Biochemist: The target is a Sel1 repeat family protein from Dietzia timorensis.

Target sequence: MDHDTEDARRWLHLELAGADEIDYDPTMLQPENDPDGARRSANERAALGGDIAAMYRLALAADERLELIAAEEWWSRAARQHDVGALFNLGVCAFNVQDFEAAGRWWGEAAMRGDERAAHNLTVLDRATGVRGLELQIKKYPRGEGLG

Starting minibinder: MTKEELIEEIVEEVIEEMKGKSKKERQKIAKLTNDRVKSLVEKYGLELEDMIYISIIQKEAIKEAE

Predicted starting complex, target first:
Amino acid sequence: MDHDTEDARRWLHLELAGADEIDYDPTMLQPENDPDGARRSANERAALGGDIAAMYRLALAADERLELIAAEEWWSRAARQHDVGALFNLGVCAFNVQDFEAAGRWWGEAAMRGDERAAHNLTVLDRATGVRGLELQIKKYPRGEGLG
Amino acid sequence: MTKEELIEEIVEEVIEEMKGKSKKERQKIAKLTNDRVKSLVEKYGLELEDMIYISIIQKEAIKEAE
Repeated sequence: MDHDTEDARRWLHLELAGADEIDYDPTMLQPENDPDGARRSANERAALGGDIAAMYRLALAADERLELIAAEEWWSRAARQHDVGALFNLGVCAFNVQDFEAAGRWWGEAAMRGDERAAHNLTVLDRATGVRGLELQIKKYPRGEGLG
Repeated sequence: MTKEELIEEIVEEVIEEMKGKSKKERQKIAKLTNDRVKSLVEKYGLELEDMIYISIIQKEAIKEAE
């Protein structure tokens, strides 16, 4: 059995990393659970002071609210502190807005630092955006002929 | 419904939903669509090429916005 071929056929890892490790509750920063914003403000102060877990909480909450720029900024701050999971998450955010070039750059950095999910995603992304991948899509779907 | 019919329906809905929207709004639509597609993988047996096709359609639609 060819493990590399089977791995390359699996879809991208697109779940944001880190929620389990920081015990993230997706409702914790919603207005009904933080009506005066005290919890958000405390996490913002901690994050600005370098607390990576606080950066994760703020980024995950922003992502859930589709505040995509804010989420990217918190992930970037964590990545500047050498957090490999944040590099992986930046790649996920870039892919979700179809910026394949940025996704590849972020996952390349994460993979160089040992992130196996990012290494897998690079293989899948390369297959998807290469000449062979486009040819397969054009053959399978009628609208693919117009996509280049 | 076949998976091919589902995929074309998703693509048509995405294109229509993105009409007239800004680049930022289209990016939000794309993220939500990607989440929806992930939830349908096992039910319809979606393959890598199916999901790539949807992603490329979304990429082109987002590029058309400024």

Structural biologist: All structures and binding effects discussed here are computed predictions, not laboratory measurements.

Biochemist: The first candidate combines Q27F and S55K in the binder. What happens?

Structural biologist: Q27, in helix 2, rests against the target's V97, while S55, in helix 3, only grazes its F95, Q98 and F100. The pair is predicted to impair binding, so the starting sequence remains the working design. No reliable bound arrangement emerges. A long, charged lysine may fit poorly beside those aromatic rings, but either swap could be responsible.

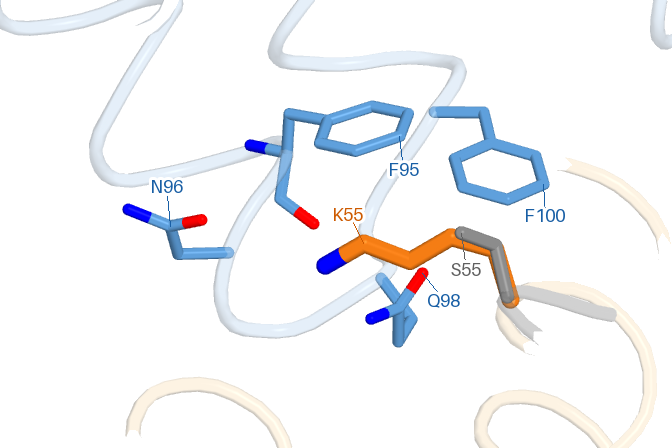
S55K is overlaid on the earlier design's pose, with the old side chain gray, the new one orange and target residues F95, N96, Q98 and F100 blue. These views use one predicted model apiece and draw its polar contacts as dashes; the text counts only contacts that most of the models share.

Biochemist: What about K31Y?

Structural biologist: K31, in helix 2, forms a salt bridge with the target's D63 and lies against its L66 and N96. Tyrosine impairs predicted binding and is dropped. The binder cannot be placed with confidence, perhaps because tyrosine leaves D63 without a positive partner.

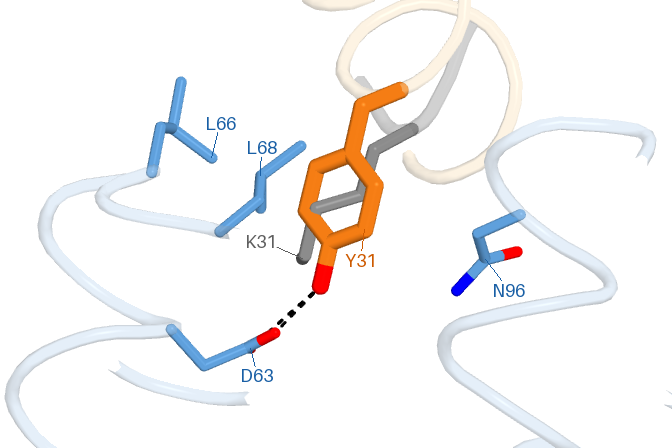
K31Y is shown with target residues D63, L66, L68 and N96.

Biochemist: How does I56M fare?

Structural biologist: I56, in helix 3, touches the target's L147. Methionine is predicted to improve binding greatly, and it enters the working design. It keeps L147 and also reaches the target's F100, suggesting that a longer, flexible, unbranched side chain fits this hydrophobic patch better.

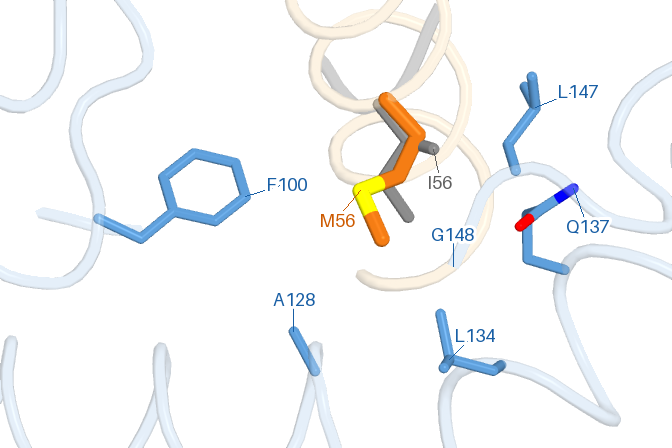
I56M appears among target residues including F100, L134 and L147.

Biochemist: And I52M together with M56S?

Structural biologist: I52, also in helix 3, contacts the target's F100, A128 and Q137, while M56 meets F100 and L147. This candidate is predicted to impair binding severely and is set aside. It yields no dependable complex. Small, polar serine probably gives up methionine's hydrophobic packing, though I52M may contribute too.

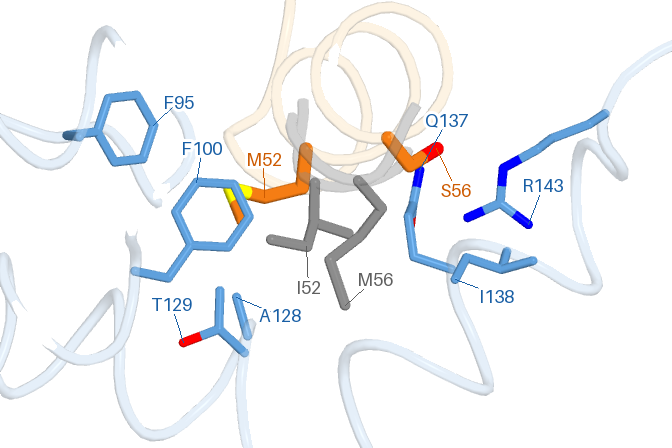
I52M and M56S are shown near target residues including F95, F100, A128 and Q137.

Biochemist: What does L48I do?

Structural biologist: L48, early in helix 3, lies against the target's W11 and R127. Predicted binding improves, so the working design now carries L48I alongside I56M. Isoleucine touches the target's W11, L12, V124 and A128, and its branching may suit that nonpolar surface better. Elsewhere, binder I52 gains target F95, binder S55 hydrogen-bonds to target Q98, and a backbone hydrogen bond joins binder Y53 and target Q137. The binder's E4 loses a salt bridge to K140.

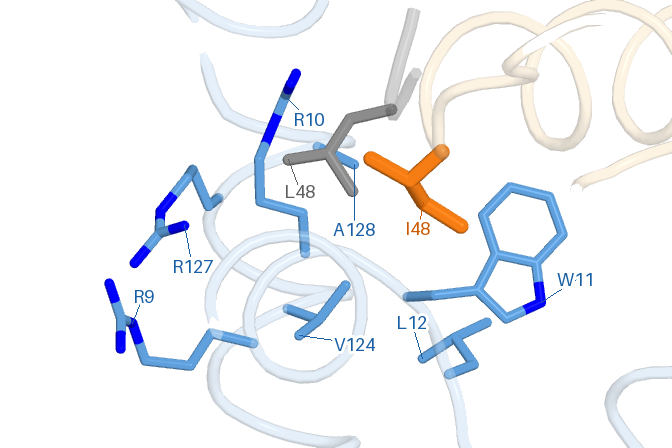
L48I is drawn with target residues including W11, L12, V124, R127 and A128.

Biochemist: Suppose M51V and K59N come together?

Structural biologist: Both sit in helix 3, where M51 nestles against the target's W11, L14 and F95, and K59 touches its Q98. The prediction is that they greatly impair binding, and neither is kept. There is no trustworthy placement to inspect. Valine may be too short to span methionine's three partners, but its effect cannot be separated from that of K59N.

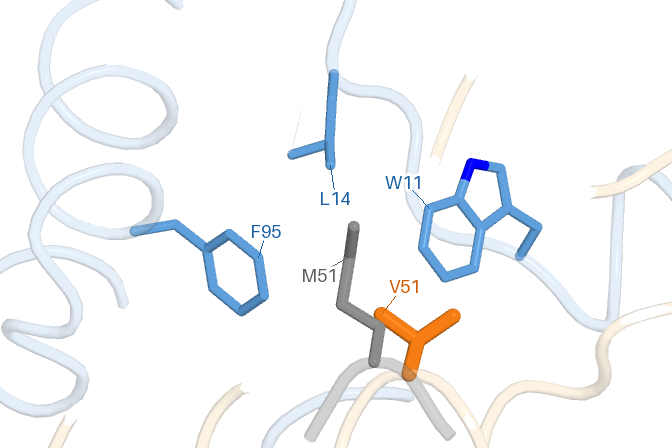
M51V is shown beside target residues W11, L14 and F95.

Biochemist: What happens with K31V?

Structural biologist: The binder's K31 still pairs with the target's D63 and touches its L66 and N96. Valine is predicted to impair binding sharply, so lysine stays. V31 contacts the target's L68 instead, and the hydrogen bond from binder S55 to target Q98 disappears. As with tyrosine, leaving D63 unpaired is a plausible cost.

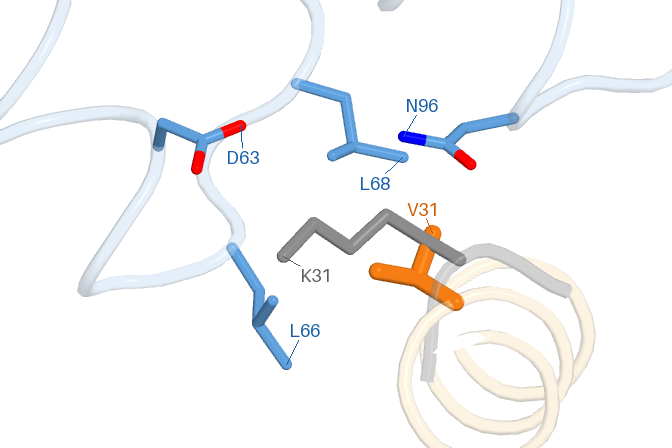
K31V appears with target residues D63, L66, L68 and N96.

Biochemist: How about D50S with E60A?

Structural biologist: In helix 3, D50 makes a salt bridge to the target's K140 and both touches and hydrogen-bonds to its Y141. E60 leans on its L147. Modelled binding is heavily impaired, and the working design stands. The complex is too uncertain to read. Serine cannot replace aspartate's charge, which may matter, although E60A could share the blame.

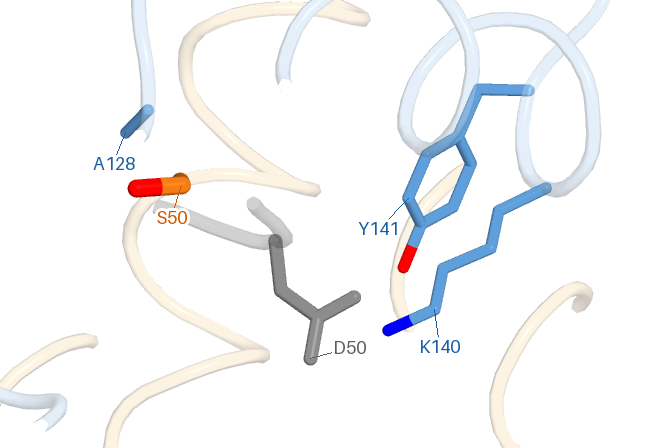
D50S is overlaid on the earlier design's pose beside target residues A128, K140 and Y141.

Biochemist: And I7E, in helix 1?

Structural biologist: I7 sits against the target's Y141. Glutamate is expected to impair binding greatly and is not retained. No convincing bound position appears. A charged carboxylate is probably a poor substitute for hydrocarbon beside that ring, and it might also disturb the binder's own packing.

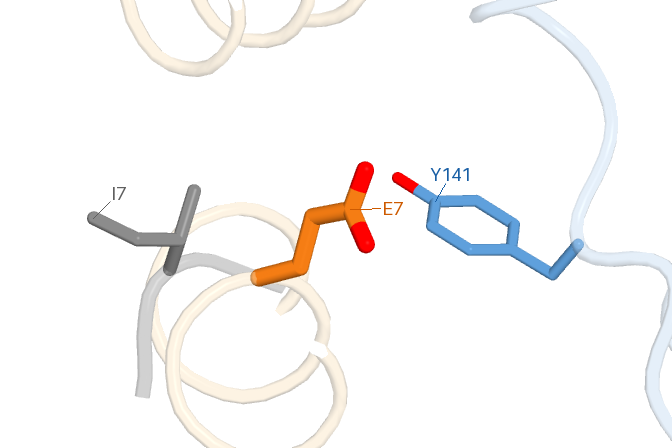
I7E is shown next to the target's Y141.

Biochemist: What comes of L46V plus M56F?

Structural biologist: L46, in a binder loop, just brushes the target's W11, and M56 now contacts its F100, L134 and L147. Together the swaps strongly impair predicted binding, so both are dropped. Yet V46 makes contact with W11, and F56 keeps methionine's partners, so the local contacts don't explain it. A rigid ring might displace helix 3, since binder Y53 loses its backbone hydrogen bond with target Q137, but neither swap is isolated.

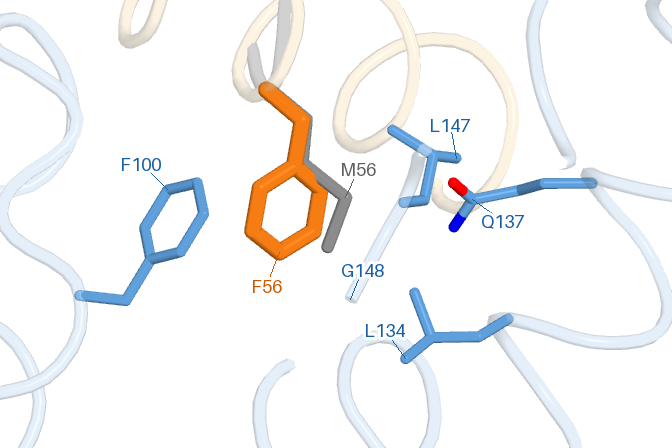
M56F is drawn among target residues including F100, L134 and L147.

Biochemist: What about K28W?

Structural biologist: K28, in helix 2, lies along the target's L66. Tryptophan is predicted to impair binding severely, leaving the working design unchanged. With no reliable complex, the reason is a guess: the bulky ring may not fit where a slender lysine does.

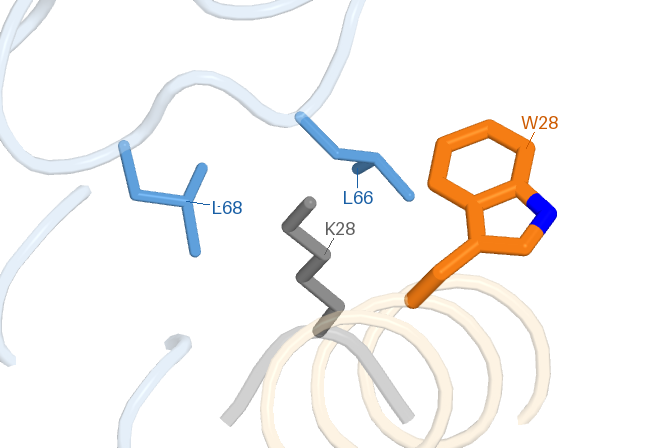
K28W is shown with target residues L66 and L68.

Biochemist: And two tryptophans, L46W and Y53W?

Structural biologist: The loop's L46 has only that glancing contact with target W11. Y53, in helix 3, touches the target's Q137, Y141 and G144, and shares a backbone hydrogen bond with Q137. Computed binding is greatly impaired, and neither swap survives. W46 finds no steady partner, W53 keeps only its packing against Q137, and binder E8 loses its salt bridge to target R143. The added bulk may unsettle this side of the interface.

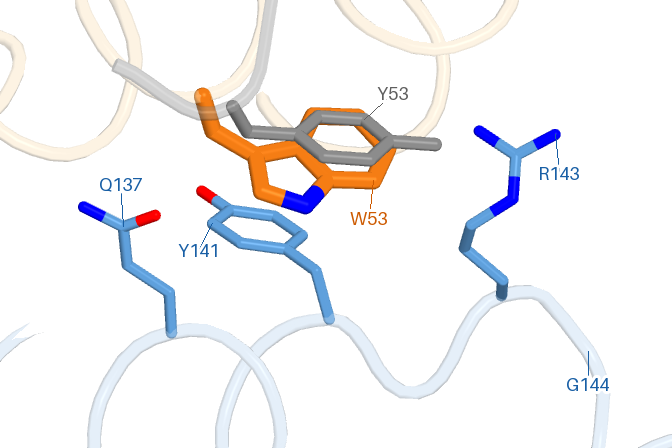
Y53W appears beside target residues Q137, Y141, R143 and G144.

Biochemist: How does A30G turn out?

Structural biologist: A30, in helix 2, lightly touches the target's N96 and Q98. Glycine is predicted to impair binding by a wide margin, so alanine remains. G30 still grazes N96, while binder Y53 loses its contacts with target Q137. The small local change hardly explains the result, though glycine's flexibility could weaken the helix.

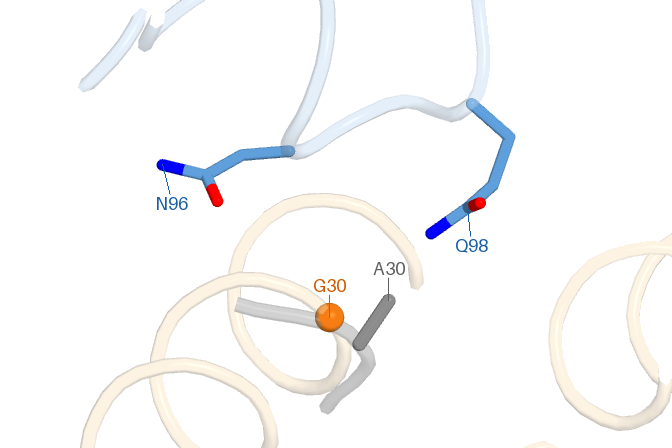
A30G is shown with target residues N96 and Q98.

Biochemist: What if E8F is paired with E60F?

Structural biologist: E8, in helix 1, touches the target's Y141 and pairs with its R143, while E60, in helix 3, meets its L147. These swaps impair predicted binding and are discarded. F8 reaches L147, F60 has no stable contact, and binder E12 also loses its salt bridge to R143. The new hydrophobic contact apparently fails to repay what is lost.

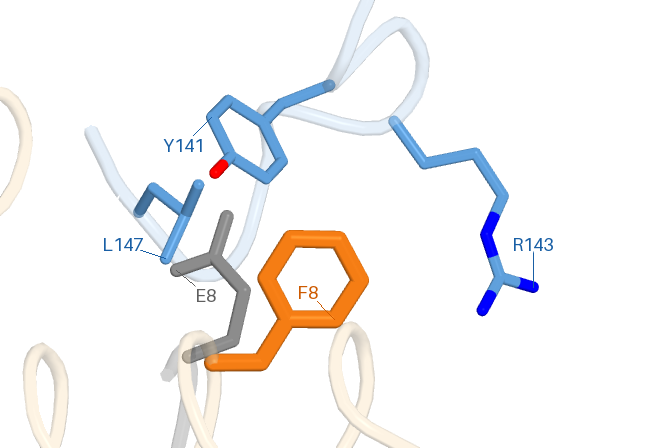
E8F is drawn with target residues Y141, R143 and L147.

Biochemist: What about K31V combined with D35R?

Structural biologist: K31 holds the target's D63, L66 and N96, whereas D35, a turn further along helix 2, has no steady target contact. This candidate is predicted to improve binding and becomes the working design. V31 settles against the target's L66 and L68, and R35 takes over the salt bridge with D63 and hydrogen-bonds to its backbone. Binder I48 loses target W11, and binder S55 loses its hydrogen bond to target Q98.

Since K31V alone fares so poorly in the same background, D35R makes the difference. Arginine probably supplies the missing charge, freeing position 31 for hydrophobic packing. Whether D35R would help alone is unknown.

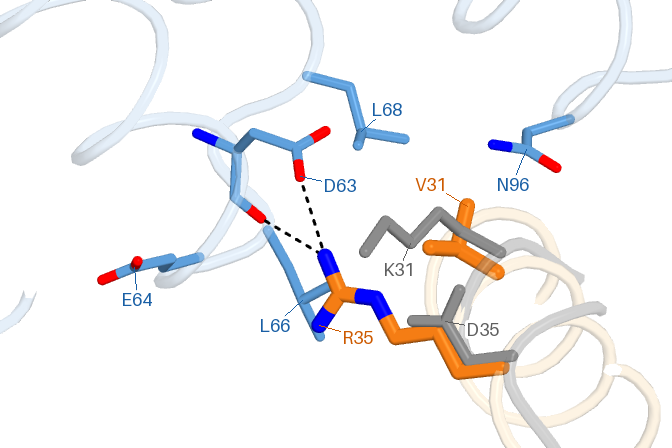
K31V and D35R are shown with target residues including D63, L66 and L68.

Biochemist: And A30S with S55G?

Structural biologist: In the working design, A30 in helix 2 skims the target's Q98, and S55 in helix 3 rests on its F100. The pair improves predicted binding, and both are kept. S30 hydrogen-bonds to Q98 and to the backbone of the target's N96, while G55 only brushes Q98 and F100.

The binder also shifts. Its V31 gains target N96, its N34 hydrogen-bonds to Q98, and its I48 regains target W11. Its E8 leaves target Y141 and R143, and its K3 no longer sits near the target's like-charged K140. Serine adds a hydroxyl, and glycine may make room for the shift, but neither can be credited alone.

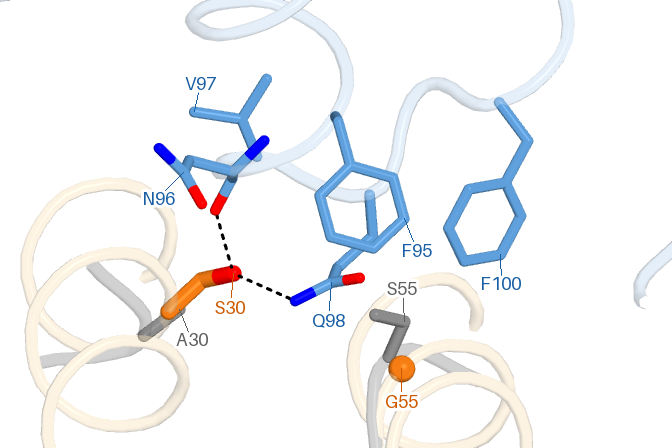
A30S and S55G appear with target residues F95, N96, V97, Q98 and F100.

Biochemist: Which design is best overall?

Structural biologist: That last candidate, carrying A30S, K31V, D35R, L48I, S55G and I56M. Together they are predicted to improve binding greatly over the start, and the interface is modelled with confidence.

Final sequence: MTKEELIEEIVEEVIEEMKGKSKKERQKISVLTNRRVKSLVEKYGLEIEDMIYIGMIQKEAIKEAE

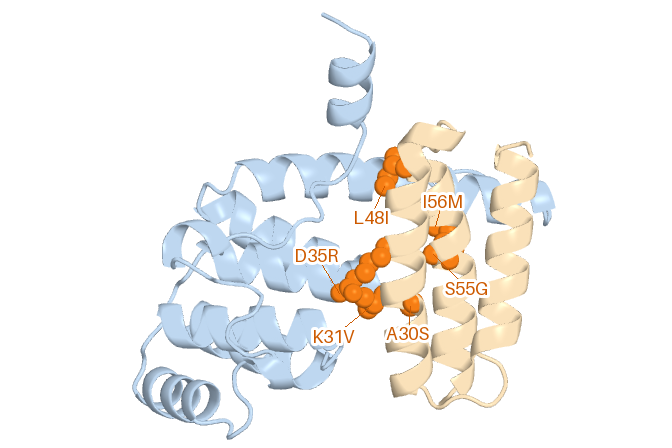
The whole final complex shows the target in pale blue and the binder in pale orange, with side chains that differ from the start as orange spheres.

Biochemist: So what does this target want from a binder?

Structural biologist: The predictions favor an interface carried by binder helices 2 and 3. On helix 3, they favor nonpolar side chains of particular shapes: isoleucine at 48 for the target's W11, L12 and V124, methionine at 51 for its W11, L14 and F95, and isoleucine at 52 for its F95, F100 and T129. Flexible methionine is preferred at 56, where it ends up against T129, and position 55 seems best kept small.

On helix 2, they favor hydrogen bonds from S30 and N34 to the target's N96 and Q98, packing by K28, V31 and L32 around its L66, and a positive partner for its D63, supplied here by R35.

They disfavor leaving D63 unpaired, tryptophan at binder position 28 and glycine at 30. Candidates that shorten the binder's M51 or M56 also fare badly, as does every one that adds or enlarges an aromatic ring, though most of these involve paired swaps. The binder's I7E and the D50S and E60A pair are costly in the earlier pose, but those positions make no steady target contact in the final one.